# Designing a nanobody against a Luteimonas DUF2262 protein

The target is a DUF2262 domain-containing protein from Luteimonas, possibly a single domain of it.

Target sequence: MSIFDIWKSKKPKPIDRVELDKLGSVVWSDDDESWQGLVDGISFFIGIDDSSDRPIQPLIDYTESALLNDWLRDAVNAAKDKYAADHPQFADELADLSIESVHVYLRKGSRHLNCHLGYGASDRFWALDFIDYRCTGMGFDT

Starting nanobody, numbered sequentially along the chain: QVQLVESGGGLVQAGGSLRLSCAASGSTLPPLREGWYRQAPGKQRELVAAILAGGRTKYADSVKGRFTLSRDNAKNTVYLQMNSLKPEDTAVYYCNVFIVRNYWGQGTQVTVSS

Predicted starting complex, target first:
């Protein structure tokens, strides 16, 4: 009885490095409370859930669908087109941007993805927000 | 433009309390992280408390149980309630909001006298 009680932590620490079957190696970041990886030049961050010391499968699957299949790229292009239709002055700079990083996390039972655009000449910090597969916002900061 | 307005610092005796506020404006996207860092003279800036995108809150070990981070969504304002203050809490406290990049307040001085 007492030997097992010497473990005072209520939660295990997040595992520093996890090997994911399709997404490769991911490394824990204390500052972001997420596991960071890289696929095809896109940085991704999978947020921790309180139930697990490693990335949970729903977020792994969601990240795979976003980065290894085409839905995110297609959704970003559609959102760019819609934004440019309403704000034609941004059309050229949006066409010059591509997905630089994604942050995925679970909130109130839904999968969320925040997408940062980069790799272009724009001085603006463009981002999109998704709940599951639906874009819920797009904008920029300077 | 994202703008951060900090308030609530000052001088307080050990054992006292202060409440810091950070009002944010100028962005329609939810932040991935928002909270407070602090920096004492000659030391590196350190995280004090943060709310993360999934709704989790994180506290430095040195402030757990004494400091409470909260958010008023209607005012787009983050609060840091600091109770049982100690001289080692003396620092400049900075509001931080990470949306697509980090935004920092100008800092507010908290001084805890022994």
């Amino acid at each position: 009885m007492s030997i097992f009680d010497i473990w005072k932590s209520k939660k295990p620490k997040p595992i520093d490095r996890v090997e994911l079957d399709k997404l490769g190696s991911v490394v824990w970041s204390d500052d972001d409370e997420s596991w960071q990886g890289l696929v095809d030049g896109i940085s991704f961050f999978i947020g921790i859930d309180d139930s697990s010391d490693r990335p949970i499968q729903p977020l792994i699957d969601y990240t795979e669908s976003a980065l290894l299949n085409d839905w995110l790229r297609d959704a970003v292009n559609a959102a760019k087109d819609k934004y440019a239709a309403d704000h034609p002055q941004f059309a050229d700079e949006l066409a010059d941007l591509s997905i630089e990083s994604v942050h995925v996390y679970l909130r109130k039972g839904s999968r969320h993805l925040n997408c940062h655009l980069g790799y272009g000449a724009s001085d603006r910090f463009w981002a999109l927000d998704f709940i599951d597969y639906r874009c819920t916002g797009m904008g920029f900061d300077t | 433009q994202v703008q951060l307005v900090e308030s609530g610092g000052g001088l307080v005796q050990a054992g006292g309390s202060l409440r810091l506020s950070c009002a944010a404006s100028g962005s329609t996207l939810p932040p991935l992280r928002e909270g407070w860092y602090r920096q004492a003279p000659g030391k590196q800036r350190e995280l004090v408390a943060a709310i993360l995108a999934g709704g989790r809150t994180k506290y430095a070990d040195s402030v757990k149980g004494r400091f409470t981070l909260s958010r008023d969504n209607a005012k787009n304002t983050v609060y840091l309630q600091m109770n049982s203050l100690k001289p080692e809490d003396t620092a400049v406290y900075y509001c931080n909001v990470f949306i697509v990049r980090n935004y920092w307040g100008q800092g507010t001085q908290v001084t805890v006298s022994s």

Every structure and outcome here is a computational prediction, and none has been confirmed by experiment.

## Round 1

Problem: How does the swap A53G, in the binder's CDR2, compare with the starting design?

Solution: It ranks worse, so the start remains the baseline. Binder Ala53 rests against target Tyr105, whereas the glycine version cannot be placed reliably. Losing a methyl group and loosening the loop may be costly in this setting, but the new contacts are unknown.

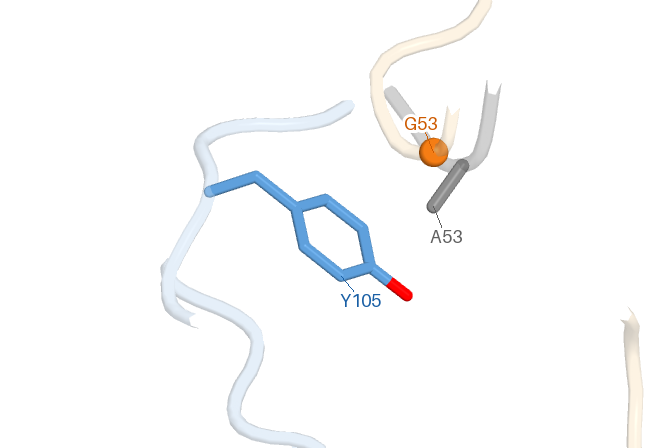
The A53G swap near target Tyr105, with the old side chain in gray, the new one in orange and target residues in blue. Throughout, dashed lines are the polar contacts of just the one model drawn; the text follows the consensus of the predictions, so the two can differ.

## Round 2

Problem: What happens when P30S replaces a proline in CDR1?

Solution: The design ranks better, and P30S joins the baseline. The proline only leans on target Asp129, while the serine hydrogen-bonds to it through the backbone. Proline lacks a backbone NH, so supplying one beside a carboxylate plausibly explains the gain. Binder Leu29 also picks up a contact with target Met138.

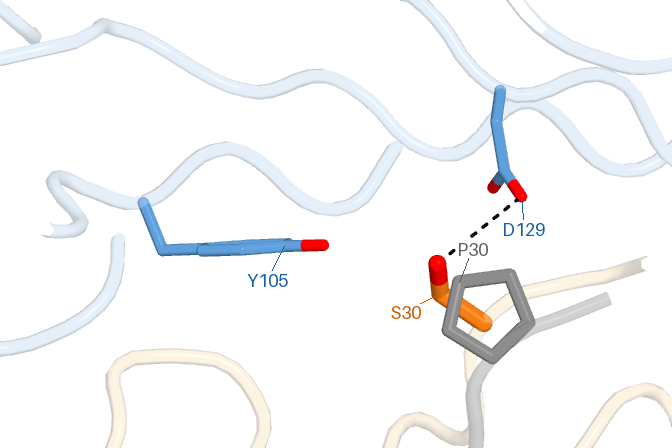
The P30S swap with target Tyr105 and Asp129.

## Round 3

Problem: R56K exchanges one positive residue for another in CDR2. Are they interchangeable?

Solution: The lysine comes out far behind in the prediction and is dropped. Binder Arg56 forms salt bridges with target Glu33 and Asp50 and lies against Ile48 and the like-charged Lys11. Lysine keeps only Asp50. Charge alone is apparently insufficient, and the lost contact with hydrophobic Ile48 may be part of the cost.

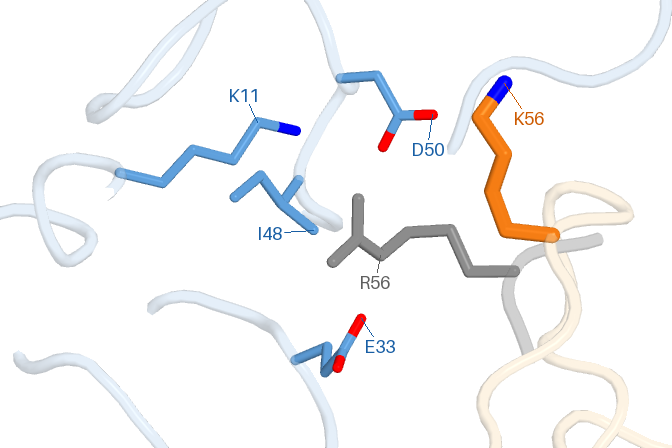
The R56K swap among target Lys11, Glu33, Ile48 and Asp50.

## Round 4

Problem: How does the binder fare with S27G in CDR1, K58I in CDR2, and V100L and R101Y in CDR3?

Solution: It ranks far worse, and none of the four is kept. In the baseline, binder Ser27 grazes target Asp141, while Lys58 meets target Glu33 and hydrogen-bonds to the backbone of Asp30. Binder Val100 sits against target His116, Phe125, Ala127 and Asp141, and binder Arg101 touches Phe125 and bonds to the backbone of Thr142. The variant has no dependable predicted placement, and no single swap can be blamed.

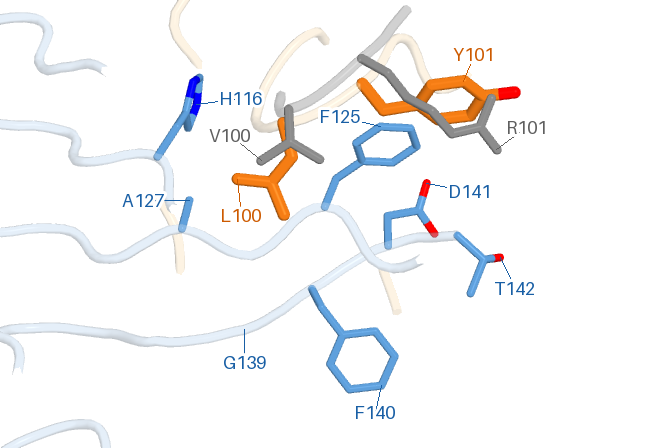
The V100L and R101Y swaps near target His116, Phe125, Ala127, Asp141 and Thr142.

## Round 5

Problem: What does A53W, which puts the largest side chain into CDR2, do to the ranking?

Solution: The calculation disfavors it, so alanine stays. Binder Ala53 contacts target Tyr105 and makes a backbone hydrogen bond to Arg107. Tryptophan spreads across target Ser34, Phe45, Gly47, His103, Val104 and Tyr105, but the bond to Arg107 disappears. The bulky ring may pull the loop out of position, at a cost the wider contact does not repay.

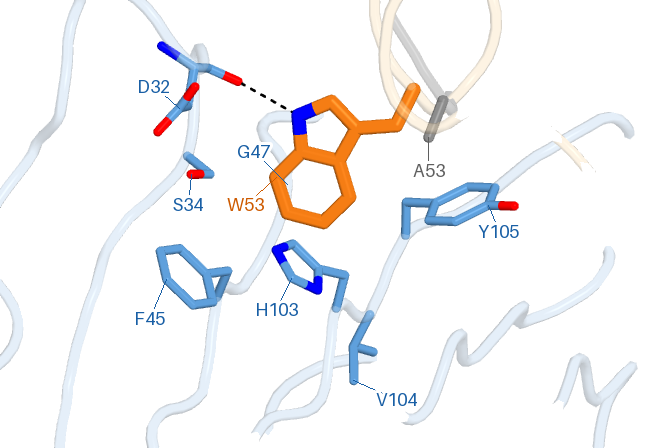
The A53W swap with target Ser34, Phe45, Gly47, His103, Val104 and Tyr105.

## Round 6

Problem: How does an aromatic ring at the next position, G54F, compare with the baseline?

Solution: It comes out behind and is set aside. Binder Gly54 only skims target Tyr105, Leu106 and Arg107, whereas phenylalanine settles against Ile48 and Tyr105. Binder Arg56 adds contact with target Asp50, but in CDR3, Val100 loses target Ala127 and Tyr103 loses its hydrogen bond to target Asp141. Accommodating the ring may shift the whole binder slightly.

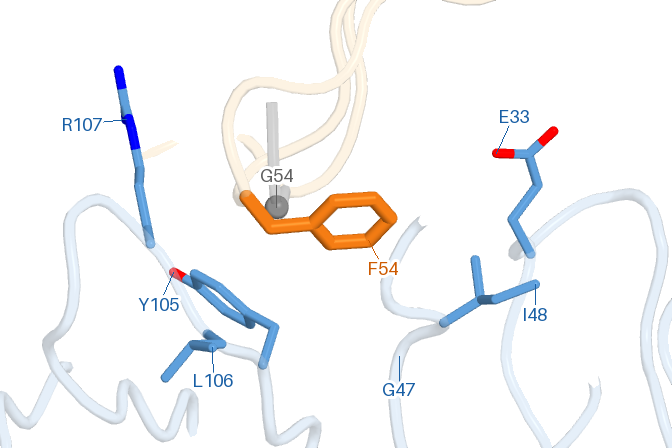
The G54F swap near target Ile48, Tyr105, Leu106 and Arg107.

## Round 7

Problem: What results from combining A53G and G54S in CDR2 with F98Y and V100T in CDR3?

Solution: The combination is favored by the calculation, and all four swaps enter the baseline. Binder Gly53 gives up target Tyr105 but keeps the backbone bond to Arg107, while binder Ser54 now rests on Tyr105. Binder Tyr98 brushes target His103 and His116, where phenylalanine had no lasting contact.

Binder Thr100 retains target Phe125, loses His116 and Ala127, and hydrogen-bonds to Asp141. Threonine is shaped like valine but carries a hydroxyl, which could suit a spot between a ring and an acid. Binder Ser30 also gains a backbone bond to target Asn114. This round cannot divide the credit, though it shows that a swap disfavored alone, A53G, can belong to a favored set.

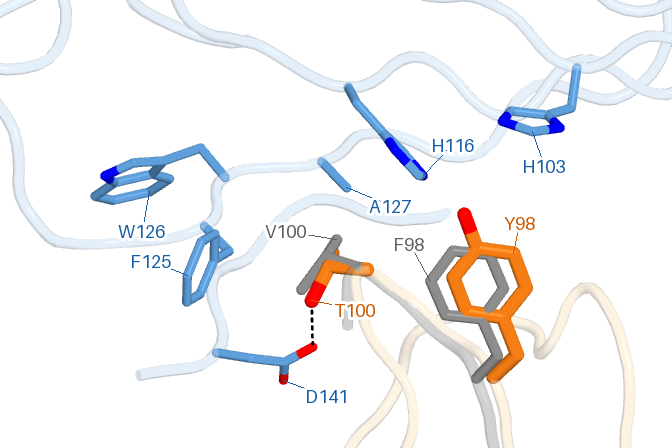
The V100T and F98Y swaps near target His103, His116, Phe125 and Asp141.

## Round 8

Problem: L32M keeps a CDR1 side chain hydrophobic but removes its branch. Does that matter?

Solution: The design ranks far worse, and leucine is retained. Both residues touch target His103 and Asn114, so the direct contacts do not explain the drop. However, binder Ser30 loses its backbone bond to target Asn114 and a hydrogen bond to Asp129. Leucine's shape may hold CDR1 where those bonds can form.

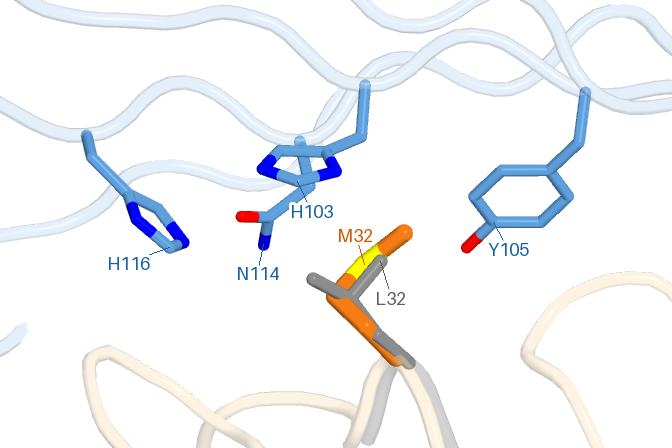
The L32M swap with target His103, Tyr105, Asn114 and His116.

## Round 9

Problem: What follows when S54G restores the original glycine in CDR2?

Solution: The reversal is disfavored, so serine stays. Binder Ser54 lies against target Tyr105, while glycine makes only glancing contact with Tyr105, Leu106 and Arg107. Binder Lys58 gains a salt bridge with target Asp30, but the bonds from binder Ser30 to target Asn114 and from binder Tyr103 to target Asp141 vanish. With this position isolated, Ser54 appears to be a real contributor to the baseline's ranking.

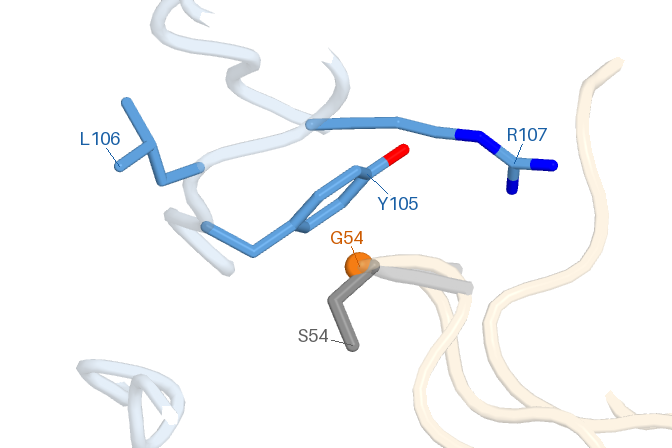
The S54G swap beside target Tyr105, Leu106 and Arg107.

## Round 10

Problem: How does the binder respond to R33N, a shorter, neutral residue in CDR1?

Solution: It falls far behind in the prediction, and the swap is discarded. Binder Arg33 forms a salt bridge with target Asp32, while asparagine scarcely reaches Asp31. Binder Leu29 gains target Leu128, but binder Ser30 again loses bonds to target Asn114 and Asp129. A long, positive side chain probably suits this acidic helix and helps steady the rest of CDR1.

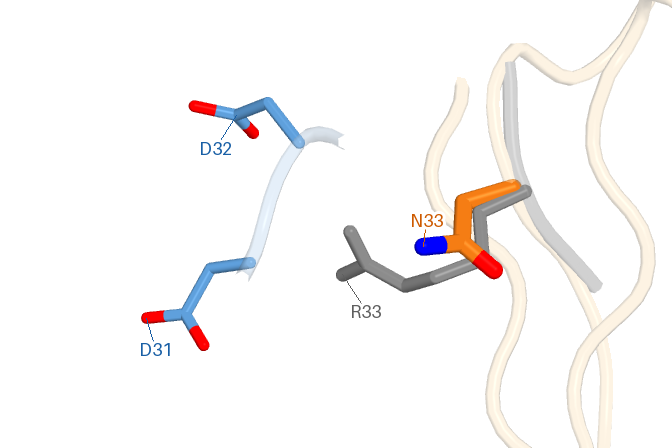
The R33N swap near target Asp31 and Asp32.

## Round 11

Problem: S54A removes only a hydroxyl from CDR2. How does it rank?

Solution: It ranks worse, leaving the baseline unchanged. Alanine touches target Tyr105 just as serine does, while binder Lys58 trades its close contact with target Glu33 for a salt bridge with Asp30. Since glycine also falls short, the hydroxyl may matter, though no hydrogen bond from it to the target appears that would explain why.

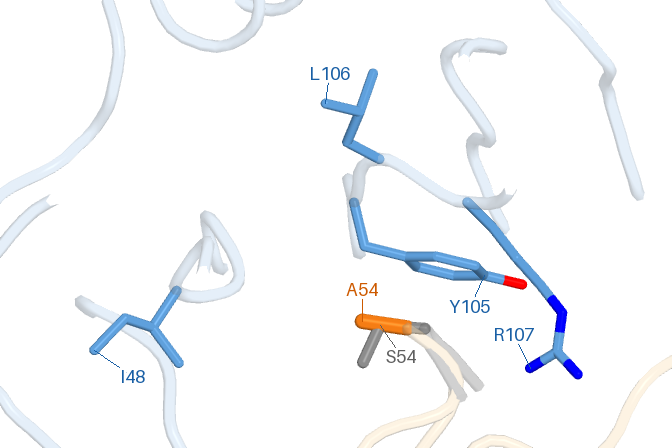
The S54A swap with target Ile48, Tyr105, Leu106 and Arg107.

## Round 12

Problem: What is the effect of trimming a CDR1 side chain with L32A?

Solution: The calculation strongly disfavors it, and it is not carried forward. Binder Leu32 fits against target His103 and Asn114, but with alanine the position of the binder becomes uncertain. Taken with the methionine result, this suggests that the site needs both leucine's bulk and its branched shape.

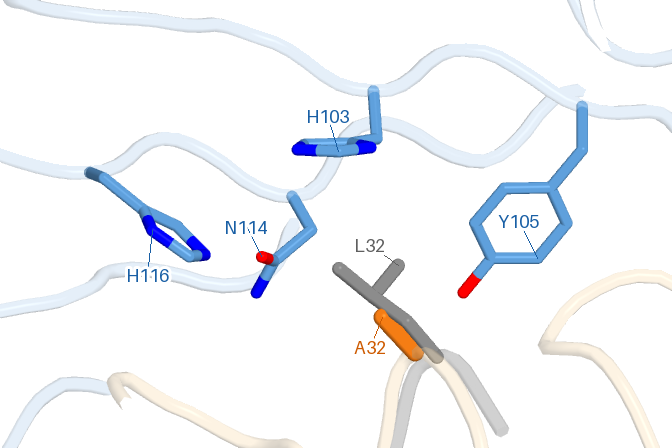
The L32A swap near target His103, Tyr105, Asn114 and His116.

## Round 13

Problem: R56M puts a long, uncharged side chain into CDR2. Where does it land?

Solution: It ranks about the same, and the baseline keeps arginine. Methionine gives up the salt bridges with target Glu33 and Asp50, but touches Ile48 and Asp50 and removes the like-charge pairing with Lys11. Elsewhere, binder Ser27, Leu32 and Arg33 gain contacts with target Asp141, Tyr105 and Asp31, respectively, while binder Lys58 and Tyr103 lose hydrogen bonds.

The charge therefore seems dispensable here. Arginine and methionine both reach Ile48, which lysine missed on an earlier baseline, so that contact may matter more.

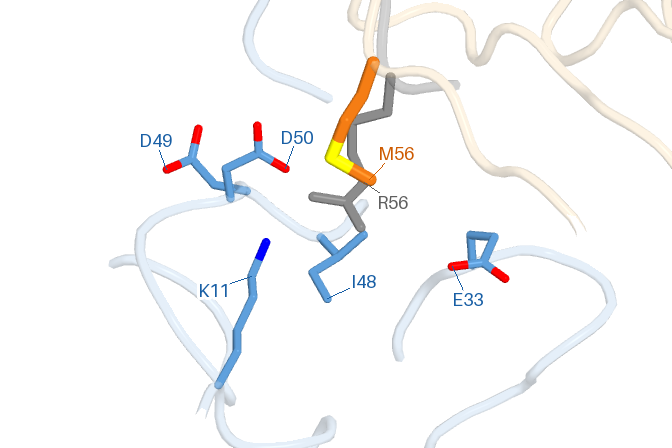
The R56M swap among target Lys11, Glu33, Ile48 and Asp50.

## Round 14

Problem: What happens when Y98S takes an aromatic ring out of CDR3?

Solution: The prediction is essentially level, and tyrosine stays. Binder Tyr98 only brushes target His103 and His116, and serine makes no lasting contact. Binder Ser30 loses its backbone bond to target Asn114, while binder Arg33 gains a bond to the backbone of target Asp31. The ring seems to contribute little, so F98Y is unlikely to have driven the gain in round 7.

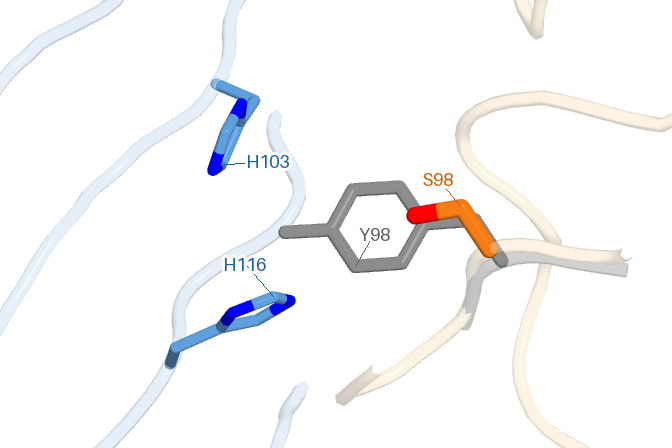
The Y98S swap beside target His103 and His116.

## Round 15

Problem: How does L52F, a change from aliphatic to aromatic in CDR2, compare?

Solution: It comes out far ahead and becomes the baseline. Binder Leu52 touches only target Glu33, whereas phenylalanine covers both Asp32 and Glu33. Even acidic residues offer carbon atoms for a flat ring to lie on, and this broader fit may explain the gain. Binder Ser27 adds a hydrogen bond to target Asp141 as binder Tyr103 loses one, and binder Arg33 bonds to the backbone of target Asp31.

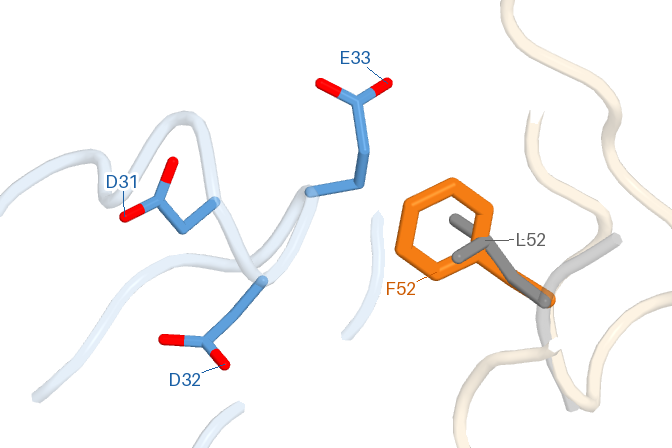
The L52F swap with target Asp31, Asp32 and Glu33.

## Round 16

Problem: What is the joint effect of S27G and L32F in CDR1, R56F in CDR2 and Y103R in CDR3?

Solution: The set ranks far worse and is rejected. Binder Gly27 lacks serine's hydrogen bond to target Asp141, and binder Phe32 keeps target His103 but loses Tyr105 and Asn114. Binder Phe56 touches target Lys11, Glu33 and Ile48 without forming salt bridges. Binder Arg103 makes a salt bridge with target Asp141, which tyrosine only grazed.

Binder Leu29 and Arg101 gain contacts, while Val2, Ser30 and Arg33 lose some. L32F is a reasonable suspect, given the other swaps at that position, but it is not tested alone.

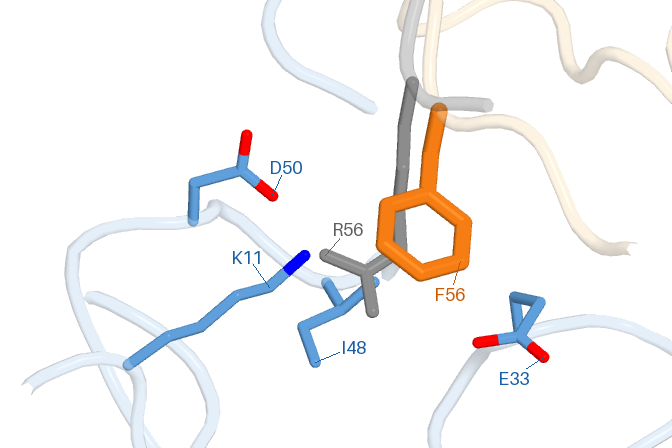
The R56F swap among target Lys11, Glu33, Ile48 and Asp50.

## The best design and what the target wants

The best design is the baseline from round 15, carrying P30S, L52F, A53G, G54S, F98Y and V100T. It ranks far better than the start, and its interface is predicted with confidence.

Final sequence: QVQLVESGGGLVQAGGSLRLSCAASGSTLSPLREGWYRQAPGKQRELVAAIFGSGRTKYADSVKGRFTLSRDNAKNTVYLQMNSLKPEDTAVYYCNVYITRNYWGQGTQVTVSS

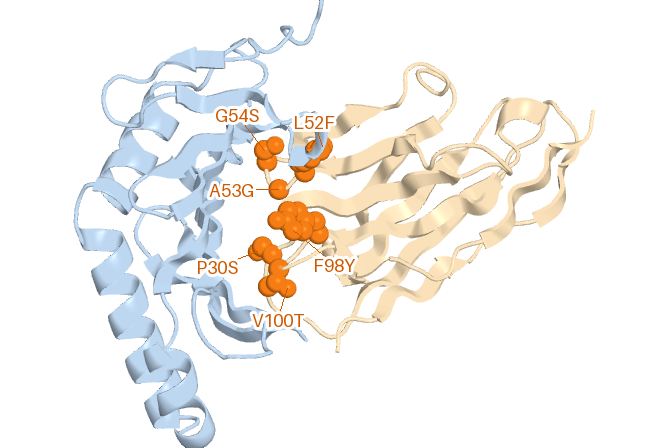
The whole final complex, with the target in pale blue, the binder in pale orange and the side chains that differ from the start as orange spheres.

In the binder's CDR1, the predictions favor serine at 30, bonding to target Asp129 and Asn114, and branched leucine at 32, against target His103, Tyr105 and Asn114. They also favor arginine at 33, beside the target's acidic helix.

In CDR2, they favor phenylalanine at 52, over target Asp32 and Glu33. Position 53 does best with a small residue whose backbone can bond to target Arg107, and position 54 with serine against target Tyr105. At 56, arginine and methionine, both reaching target Ile48, fare about equally.

In CDR3, Thr100 and Arg101 meet target Phe125, and Thr100 bonds to Asp141, though neither is tested alone. Position 98 tolerates a much smaller side chain.

The predictions argue against proline at binder position 30, methionine or alanine at 32, asparagine at 33, bulky rings at 53 or 54, and lysine at 56. Broadly, they favor side chains that fit closely while preserving the hydrogen bonds of the surrounding loops.